Reading the interface of a minibinder for a DUF4160 protein

The target is a DUF4160 domain-containing protein from Betaproteobacteria, and the sequence used may be one domain of it.

Target sequence: MPVVFRYKSFRFFFYSNEGNPREAMHIHVRGAEGEAKFWLTPTVYLADSDGFDARTLRELRDAVITNKDLIERTWNDHFA

The site combines strands carrying W39 and Y45 to D50, nearby loops with A24, T41 and P42, and a helix where A54 and L57 lie among three arginines, R55, R58 and R61. The binder is a helical protein of 92 residues.

Starting design: DNNLSEANLERLITEQAPKKAKKMLGSDSPKVAEMMRKLAIADLKSGIEVAFAKKNGVSAYELANNILGGGMILDHVDEIEREIAEEKAAAQ

This is the structural model for those sequences.
């Protein structure tokens, strides 16, 4: 799937079959040690994770917050 | 369990906190689980996550697990990891 942005060695992306707009806006992240999913609305919070420790999850959450405008724009361009 | 009442969500958070502490932090500490429980309940009291779950069909079980990785817990992860380190040092 196309990557929305990269942060360090982590890739933040959408799956292509998330075209049903009823699902709340979210983004997936993948890195060497694991994967996670974050909801963006109403606030950024962890939806699911595997393999990442809590400090990494906070760092990734902060990266989502930093890139929130890009993520929202890209989501709306693909699924809105 | 789709009962999104405060009482049911607090029950589920209490049940899941030790499991989440082990999964996210590698800790079997009851004190760490209690720190996570309190932070998740504080997050819950804003009402934002409940309203979101109602709108988006998120189950009570799913919400309880998600909120145990929520903003209050992540904002306080340094304190939680300090507790884990202190307990590990004390235990040798």
């Amino acid at each position: 799937m196309p990557v929305v942005f990269r942060y360090k060695s982590f890739r933040f992306f959408f799956y292509s079959n998330e075209g049903n707009p009823r699902e709340a806006m979210h983004i997936h992240v993948r890195g060497a040690e694991g994967e996670a999913k974050f909801w963006l609305t109403p606030t950024v919070y962890l939806a699911d994770s595997d393999g990442f420790d809590a400090r990494t999850l906070r760092e990734l959450r902060d990266a989502v917050i930093t890139n929130k405008d890009l993520i929202e724009r890209t989501w709306n361009d693909h699924f809105a | 369990d789709n009962n999104l009442s405060e009482a049911n969500l607090e029950r589920l958070i209490t049940e899941q906190a030790p499991k989440k502490a082990k999964k996210m932090l590698g800790s079997d500490s009851p004190k760490v689980a209690e720190m996570m429980r309190k932070l998740a309940i504080a997050d819950l009291k804003s009402g934002i996550e409940v309203a979101f779950a109602k709108k988006n069909g998120v189950s009570a079980y799913e919400l309880a697990n998600n909120i145990l990785g929520g903003g209050m817990i992540l904002d306080h992860v340094d304190e939680i990891e300090r507790e884990i380190a202190e307990e590990k040092a004390a235990a040798q």

All structures and effects on binding described here come from computation, and none from experiment. Each trial mutates the binder and is compared with the reference, the best design so far, beginning with the starting design.

Trial 1. D75, in binder helix 5, forms a salt bridge with target R61. What happens when D75Y puts an aromatic ring there?

Prediction: The variant is expected to be a weaker binder, and the reference stays. The complex cannot be modelled with confidence, so the tyrosine's contacts are unknown. Losing the negative charge opposite the arginine is the likely cause.

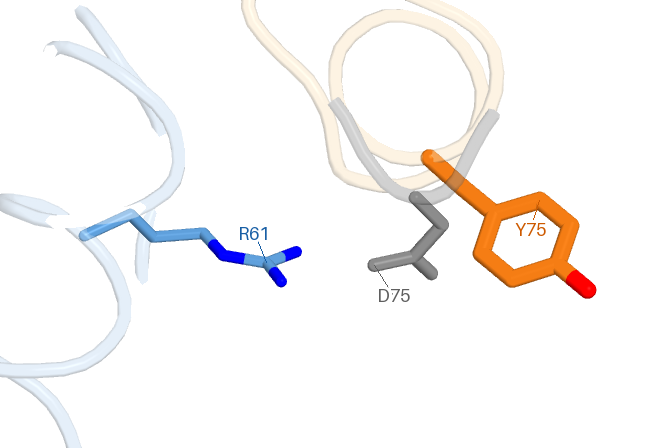
D75Y beside target R61, with the old side chain in gray, the new one in orange and the target residue in blue. Throughout, dashed lines are the polar contacts of just the one model drawn; the text follows the consensus of the predictions, so the two can differ.

Trial 2. Binder I48, in helix 3, rests on target P42, while binder V77, in helix 5, lies against target A54, R55 and R58. How does I48M/V77D fare?

Prediction: A far weaker binder is expected, and both mutations are dropped. No reliable arrangement of the complex emerges. Aspartate may be costly to bury against the target's alanine, even with arginines nearby, but the methionine could share the blame.

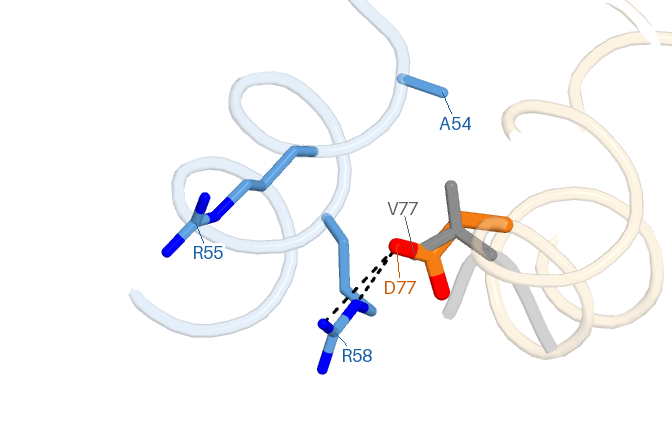
V77D with target A54, R55 and R58.

Trial 3. N66, in binder helix 4, sits against target Y45. What comes of trimming it to a methyl group with N66A?

Prediction: This design is expected to be a stronger binder and becomes the reference. A66 touches target A47 as well as Y45. Binder M24 gains contact with target A54, and binder V58 with target W39, while binder I48 leaves target P42 and binder V77 leaves target R58. A compact side chain probably lets the helix settle more snugly on the target's strands.

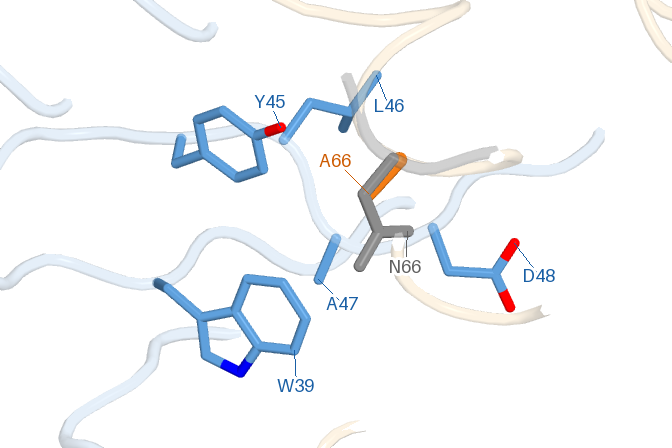
N66A with target W39, Y45, L46, A47 and D48.

Trial 4. Binder L39, in helix 2, has no lasting contact with the target, and binder G69, in helix 4, only grazes target L46. What does L39F/G69N do?

Prediction: The pair is expected to give a weaker binder and is set aside. F39 still makes no steady contact. N69 now leans on target L46, but binder K23 loses its hydrogen bond to the backbone of target S49. Either larger side chain might disturb the binder's fold or seating.

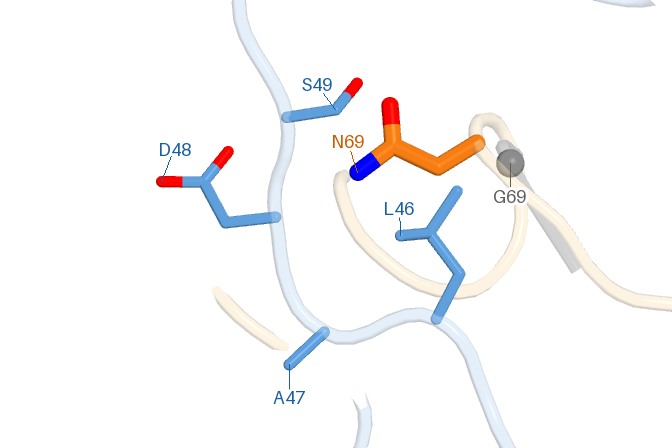
G69N with target L46, A47, D48 and S49.

Trial 5. M24, in binder helix 1, nestles against target A54 and L57, and its backbone hydrogen bonds to that of A54. How does this position respond to M24K?

Prediction: With lysine, the design is expected to be a weaker binder, so methionine stays. K24 trades those contacts for a hydrogen bond to the backbone of target S49. Binder K23, L25 and V77 lose their contacts with target S49, A54 and R55, respectively. A charged side chain seems poorly suited to this nonpolar patch.

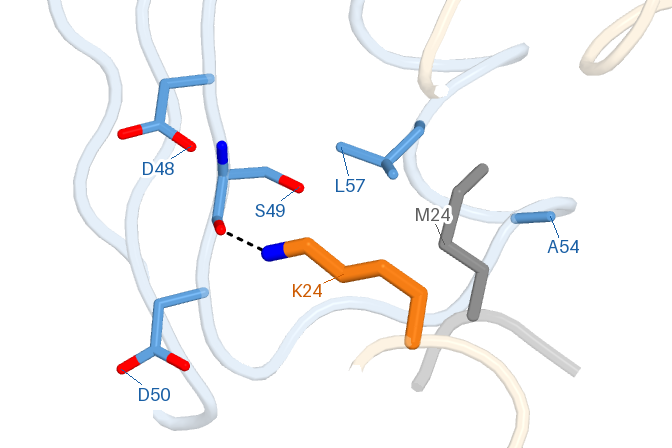
M24K with target D48, S49, D50, A54 and L57.

Trial 6. Next door, binder K23 donates a hydrogen bond to the backbone of target S49. What is the effect of K23L?

Prediction: The variant is expected to bind about as well as the reference, which is kept. L23 has no steady partner on the target, suggesting that the hydrogen bond adds little, perhaps because water competes for it.

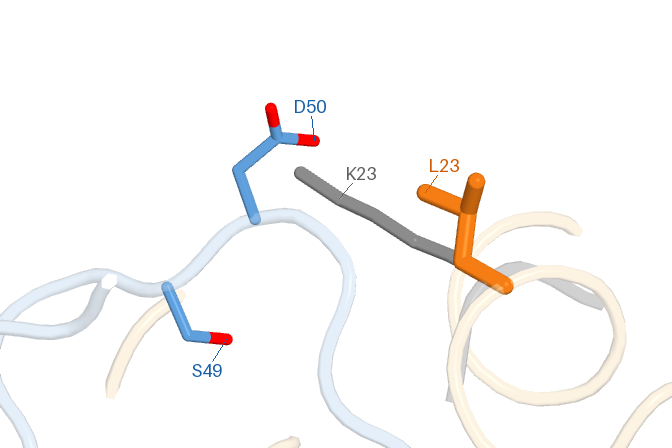
K23L with target S49 and D50.

Trial 7. Binder F52, in helix 3, covers target A24, W39, T41 and P42. Binder L74, in helix 5, fits among target A54, L57, R58 and R61. What follows from F52I/L74F?

Prediction: A weaker binder is expected, and neither mutation is kept. The binder shifts, with I52 on target P42 and T43. F74 meets target L46, L57, R58 and R61, and its backbone hydrogen bonds to R58. Binder K20 and M24 reach target L46, and binder V58 reaches target P42, but M24 lets go of target A54 and K23 of target S49. Removing one ring and adding another probably favors a poorer seating, though the two effects cannot be separated.

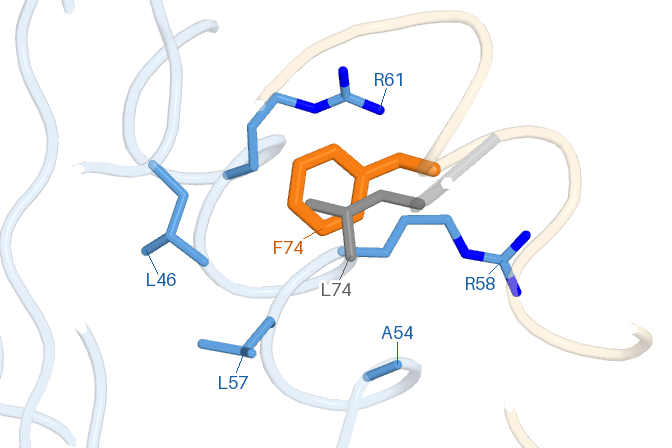
L74F with target L46, A54, L57, R58 and R61.

Trial 8. Binder A66 touches target Y45 and A47, and D78, in binder helix 5, forms salt bridges with target R55 and R58. Where does A66L/D78Q land?

Prediction: It is expected to be a weaker binder, leaving the reference unchanged. L66 keeps only target A47, and Q78 merely brushes target R58. Binder V58 also parts from target W39, and binder V77 from target R55. Crowding by leucine and loss of the charge are both plausible causes.

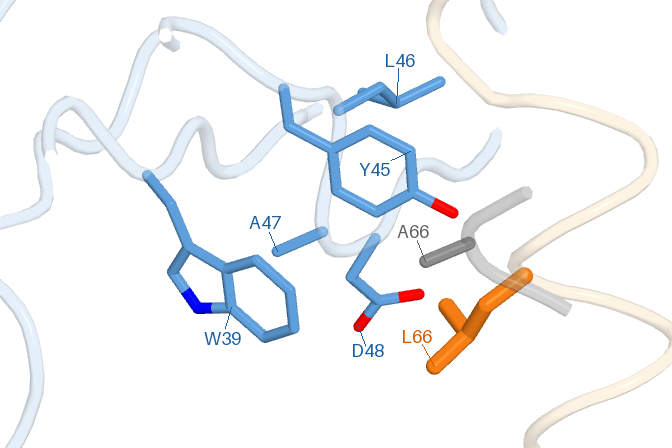
A66L with target W39, Y45, L46, A47 and D48.

Trial 9. In binder helix 4, L63 has no steady target contact, while A66 lies on target Y45 and A47. What about L63V/A66T?

Prediction: Little change in binding is expected, and the reference stands. V63 also lacks a steady contact, T66 touches only target Y45, and binder V58 loses target W39. Threonine appears compact enough to be tolerated, at least alongside L63V.

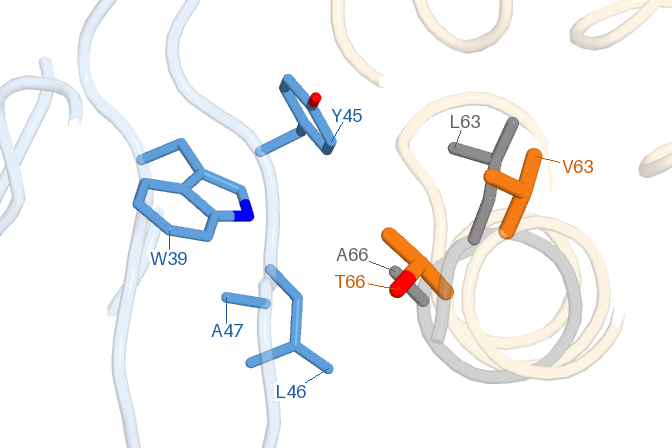
A66T and L63V with target W39, Y45, L46 and A47.

Trial 10. Binder L74 reaches target A54, L57, R58 and R61. What if L74V shortens it while keeping it nonpolar?

Prediction: Valine is expected to make a weaker binder, so leucine remains. V74 touches only target R58. Binder V77 regains that arginine, and binder K23 loses its bond to target S49. Valine is probably too short to fill the space along the target helix.

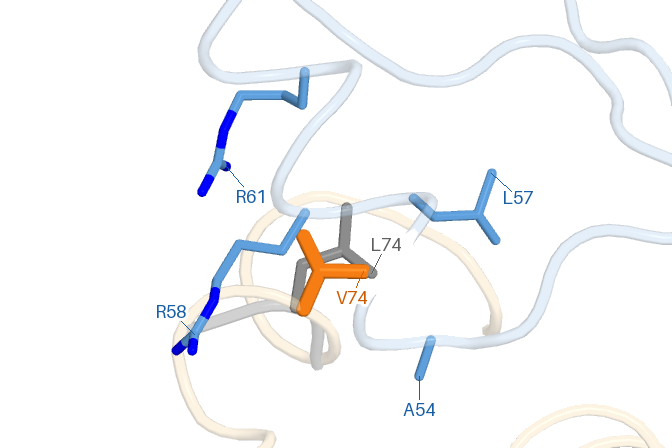
L74V with target A54, L57, R58 and R61.

Trial 11. Beside that same leucine on the target helix, binder D75 pairs with target R61. How does the design respond to L74Y/D75N?

Prediction: The result is expected to be a far weaker binder and is discarded. The modelled complex is too uncertain to assign contacts. A bulky ring with a hydroxyl may fit the leucine's space badly, and asparagine cannot form the salt bridge, but their separate shares are unknown.

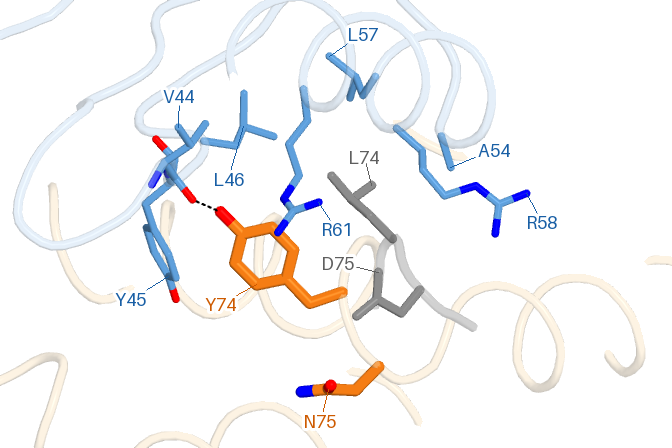
L74Y/D75N with target V44, Y45, L46, A54, L57, R58 and R61.

Trial 12. E81, further along binder helix 5, forms a salt bridge with target R55. What does the neutral amide of E81N do?

Prediction: This variant is expected to be a weaker binder, and glutamate is retained. N81 hardly reaches target R55. Binder I48 and V77 regain target P42 and R58, respectively, which apparently does not make up for the missing charge pair.

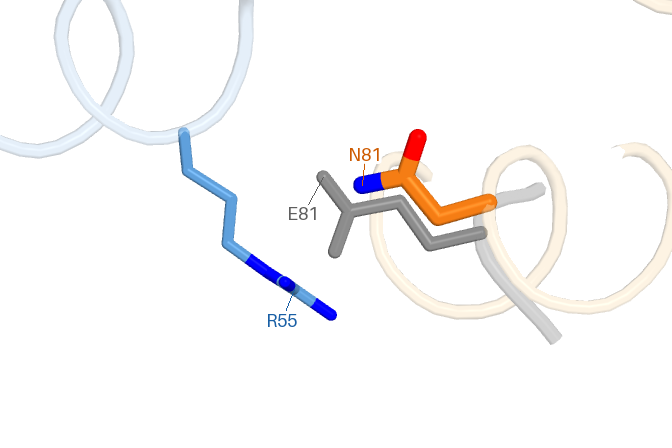
E81N with target R55.

Trial 13. M36, in binder helix 2, makes no steady target contact, and binder G69 just skims target L46. How does M36F/G69N compare?

Prediction: A weaker binder is expected, so the reference holds. F36 finds no steady partner. N69 presses on target L46 and hydrogen bonds to the backbone of target A47, while binder A66 moves from target Y45 to W39. The added contacts do not explain the result. Both pairs containing G69N lose ground, hinting that glycine suits this spot, but neither isolates it.

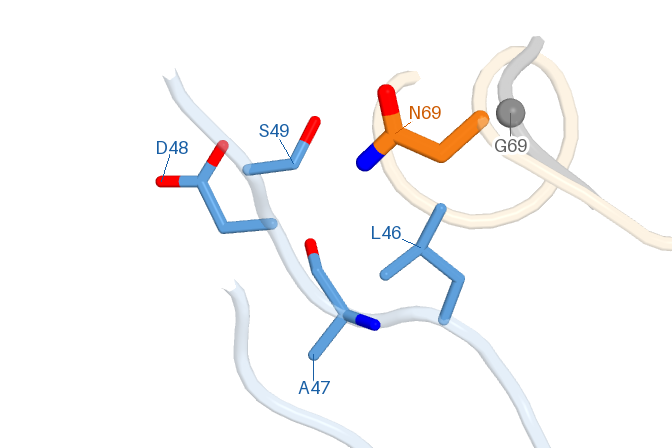
G69N alongside target L46, A47, D48 and S49.

Trial 14. L25, in binder helix 1, rests on target A54. What happens with the larger ring of L25F?

Prediction: The design is expected to be a stronger binder, and L25F joins N66A in the reference. F25 touches the same alanine, and binder V77 regains target R58. The ring may cover this nonpolar spot more fully, though its unchanged partner leaves the reason uncertain.

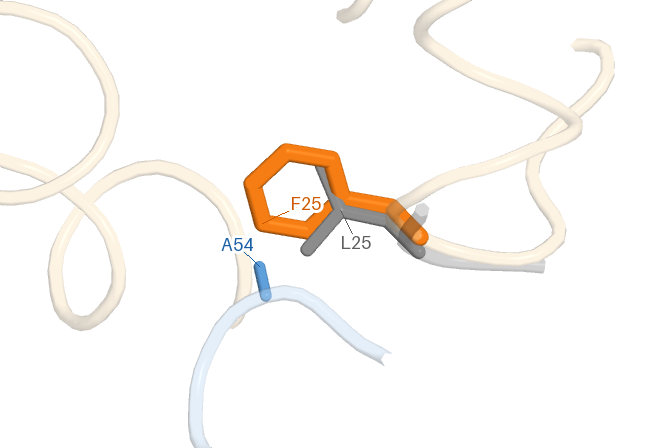
L25F with target A54.

Trial 15. Binder M24 lies against target A54 and L57, with a backbone hydrogen bond to A54. I67, in binder helix 4, has no steady target contact. What does M24L/I67L bring?

Prediction: This is expected to be a far stronger binder, and both mutations enter the reference. L24 keeps the backbone bond without methionine's side-chain contacts, and L67 lightly touches target Y45. Binder A66 picks up target W39, and binder L74 settles on target A54. These modest changes do not readily explain so large a gain. The leucines may steady the binder's helices, but neither can be credited alone.

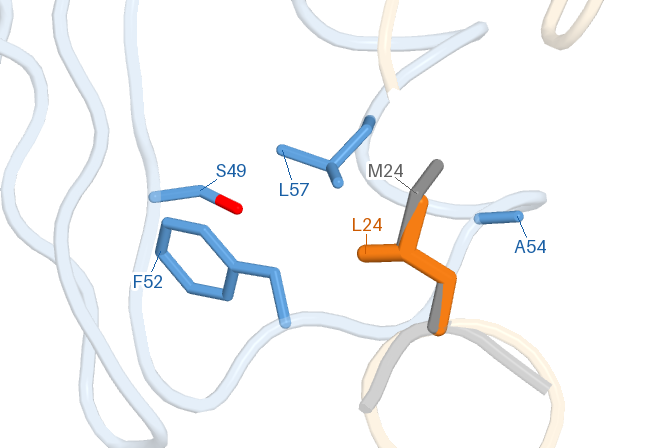
M24L with target S49, F52, A54 and L57.

Trial 16. Binder E81 pairs with target R55. What happens when E81D shortens it by one carbon?

Prediction: The variant is expected to be neither a stronger nor a weaker binder, and E81 stays. D81 preserves the salt bridge. Read alongside E81N, this suggests that charge matters more here than length.

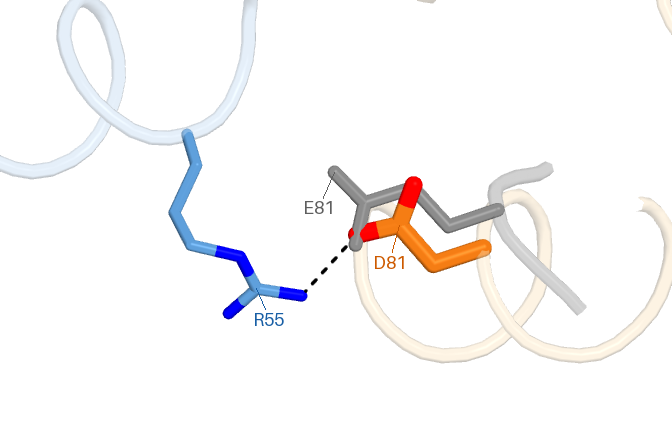
E81D with target R55.

The best design overall carries M24L/L25F/N66A/I67L and is expected to be a far stronger binder than the start, with a confidently modelled interface.

Final design: DNNLSEANLERLITEQAPKKAKKLFGSDSPKVAEMMRKLAIADLKSGIEVAFAKKNGVSAYELANALLGGGMILDHVDEIEREIAEEKAAAQ

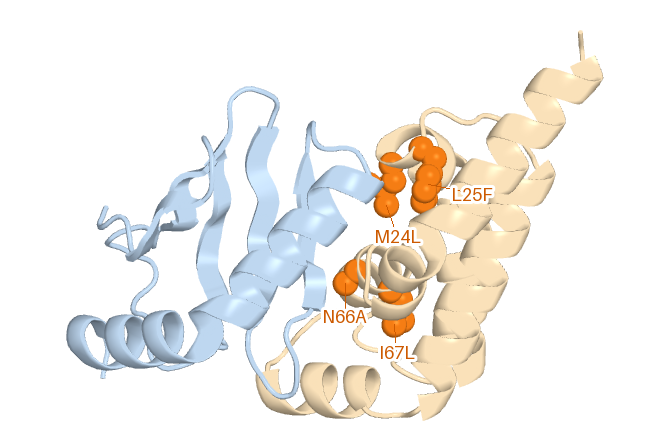
The whole final complex, with the target in pale blue, the binder in pale orange and side chains that differ from the start as orange spheres.

Against the target helix, the predictions favor nonpolar side chains bordered by acids. Binder D75 pairs with target R61, binder D78 with target R55 and R58, and either acid at binder position 81 with target R55. Among them, leucine is the preferred fit at 74, with valine at 77. In binder helix 1, phenylalanine at 25 and the backbone of residue 24 engage target A54, and leucine at 24 is favored together with leucine at 67.

Against the strands and loops, the predictions favor a compact residue at binder position 66, facing target W39, Y45 and A47, and retain binder F52 over target A24, W39, T41 and P42. Binder K23 appears dispensable. They argue against removing the binder's negative charge at 75 or 81, placing lysine at 24 or shortening 74. Less certainly, because these come only in pairs, they also disfavor a ring at 74, aspartate at 77, glutamine at 78, leucine at 66, isoleucine at 52 and asparagine at 69.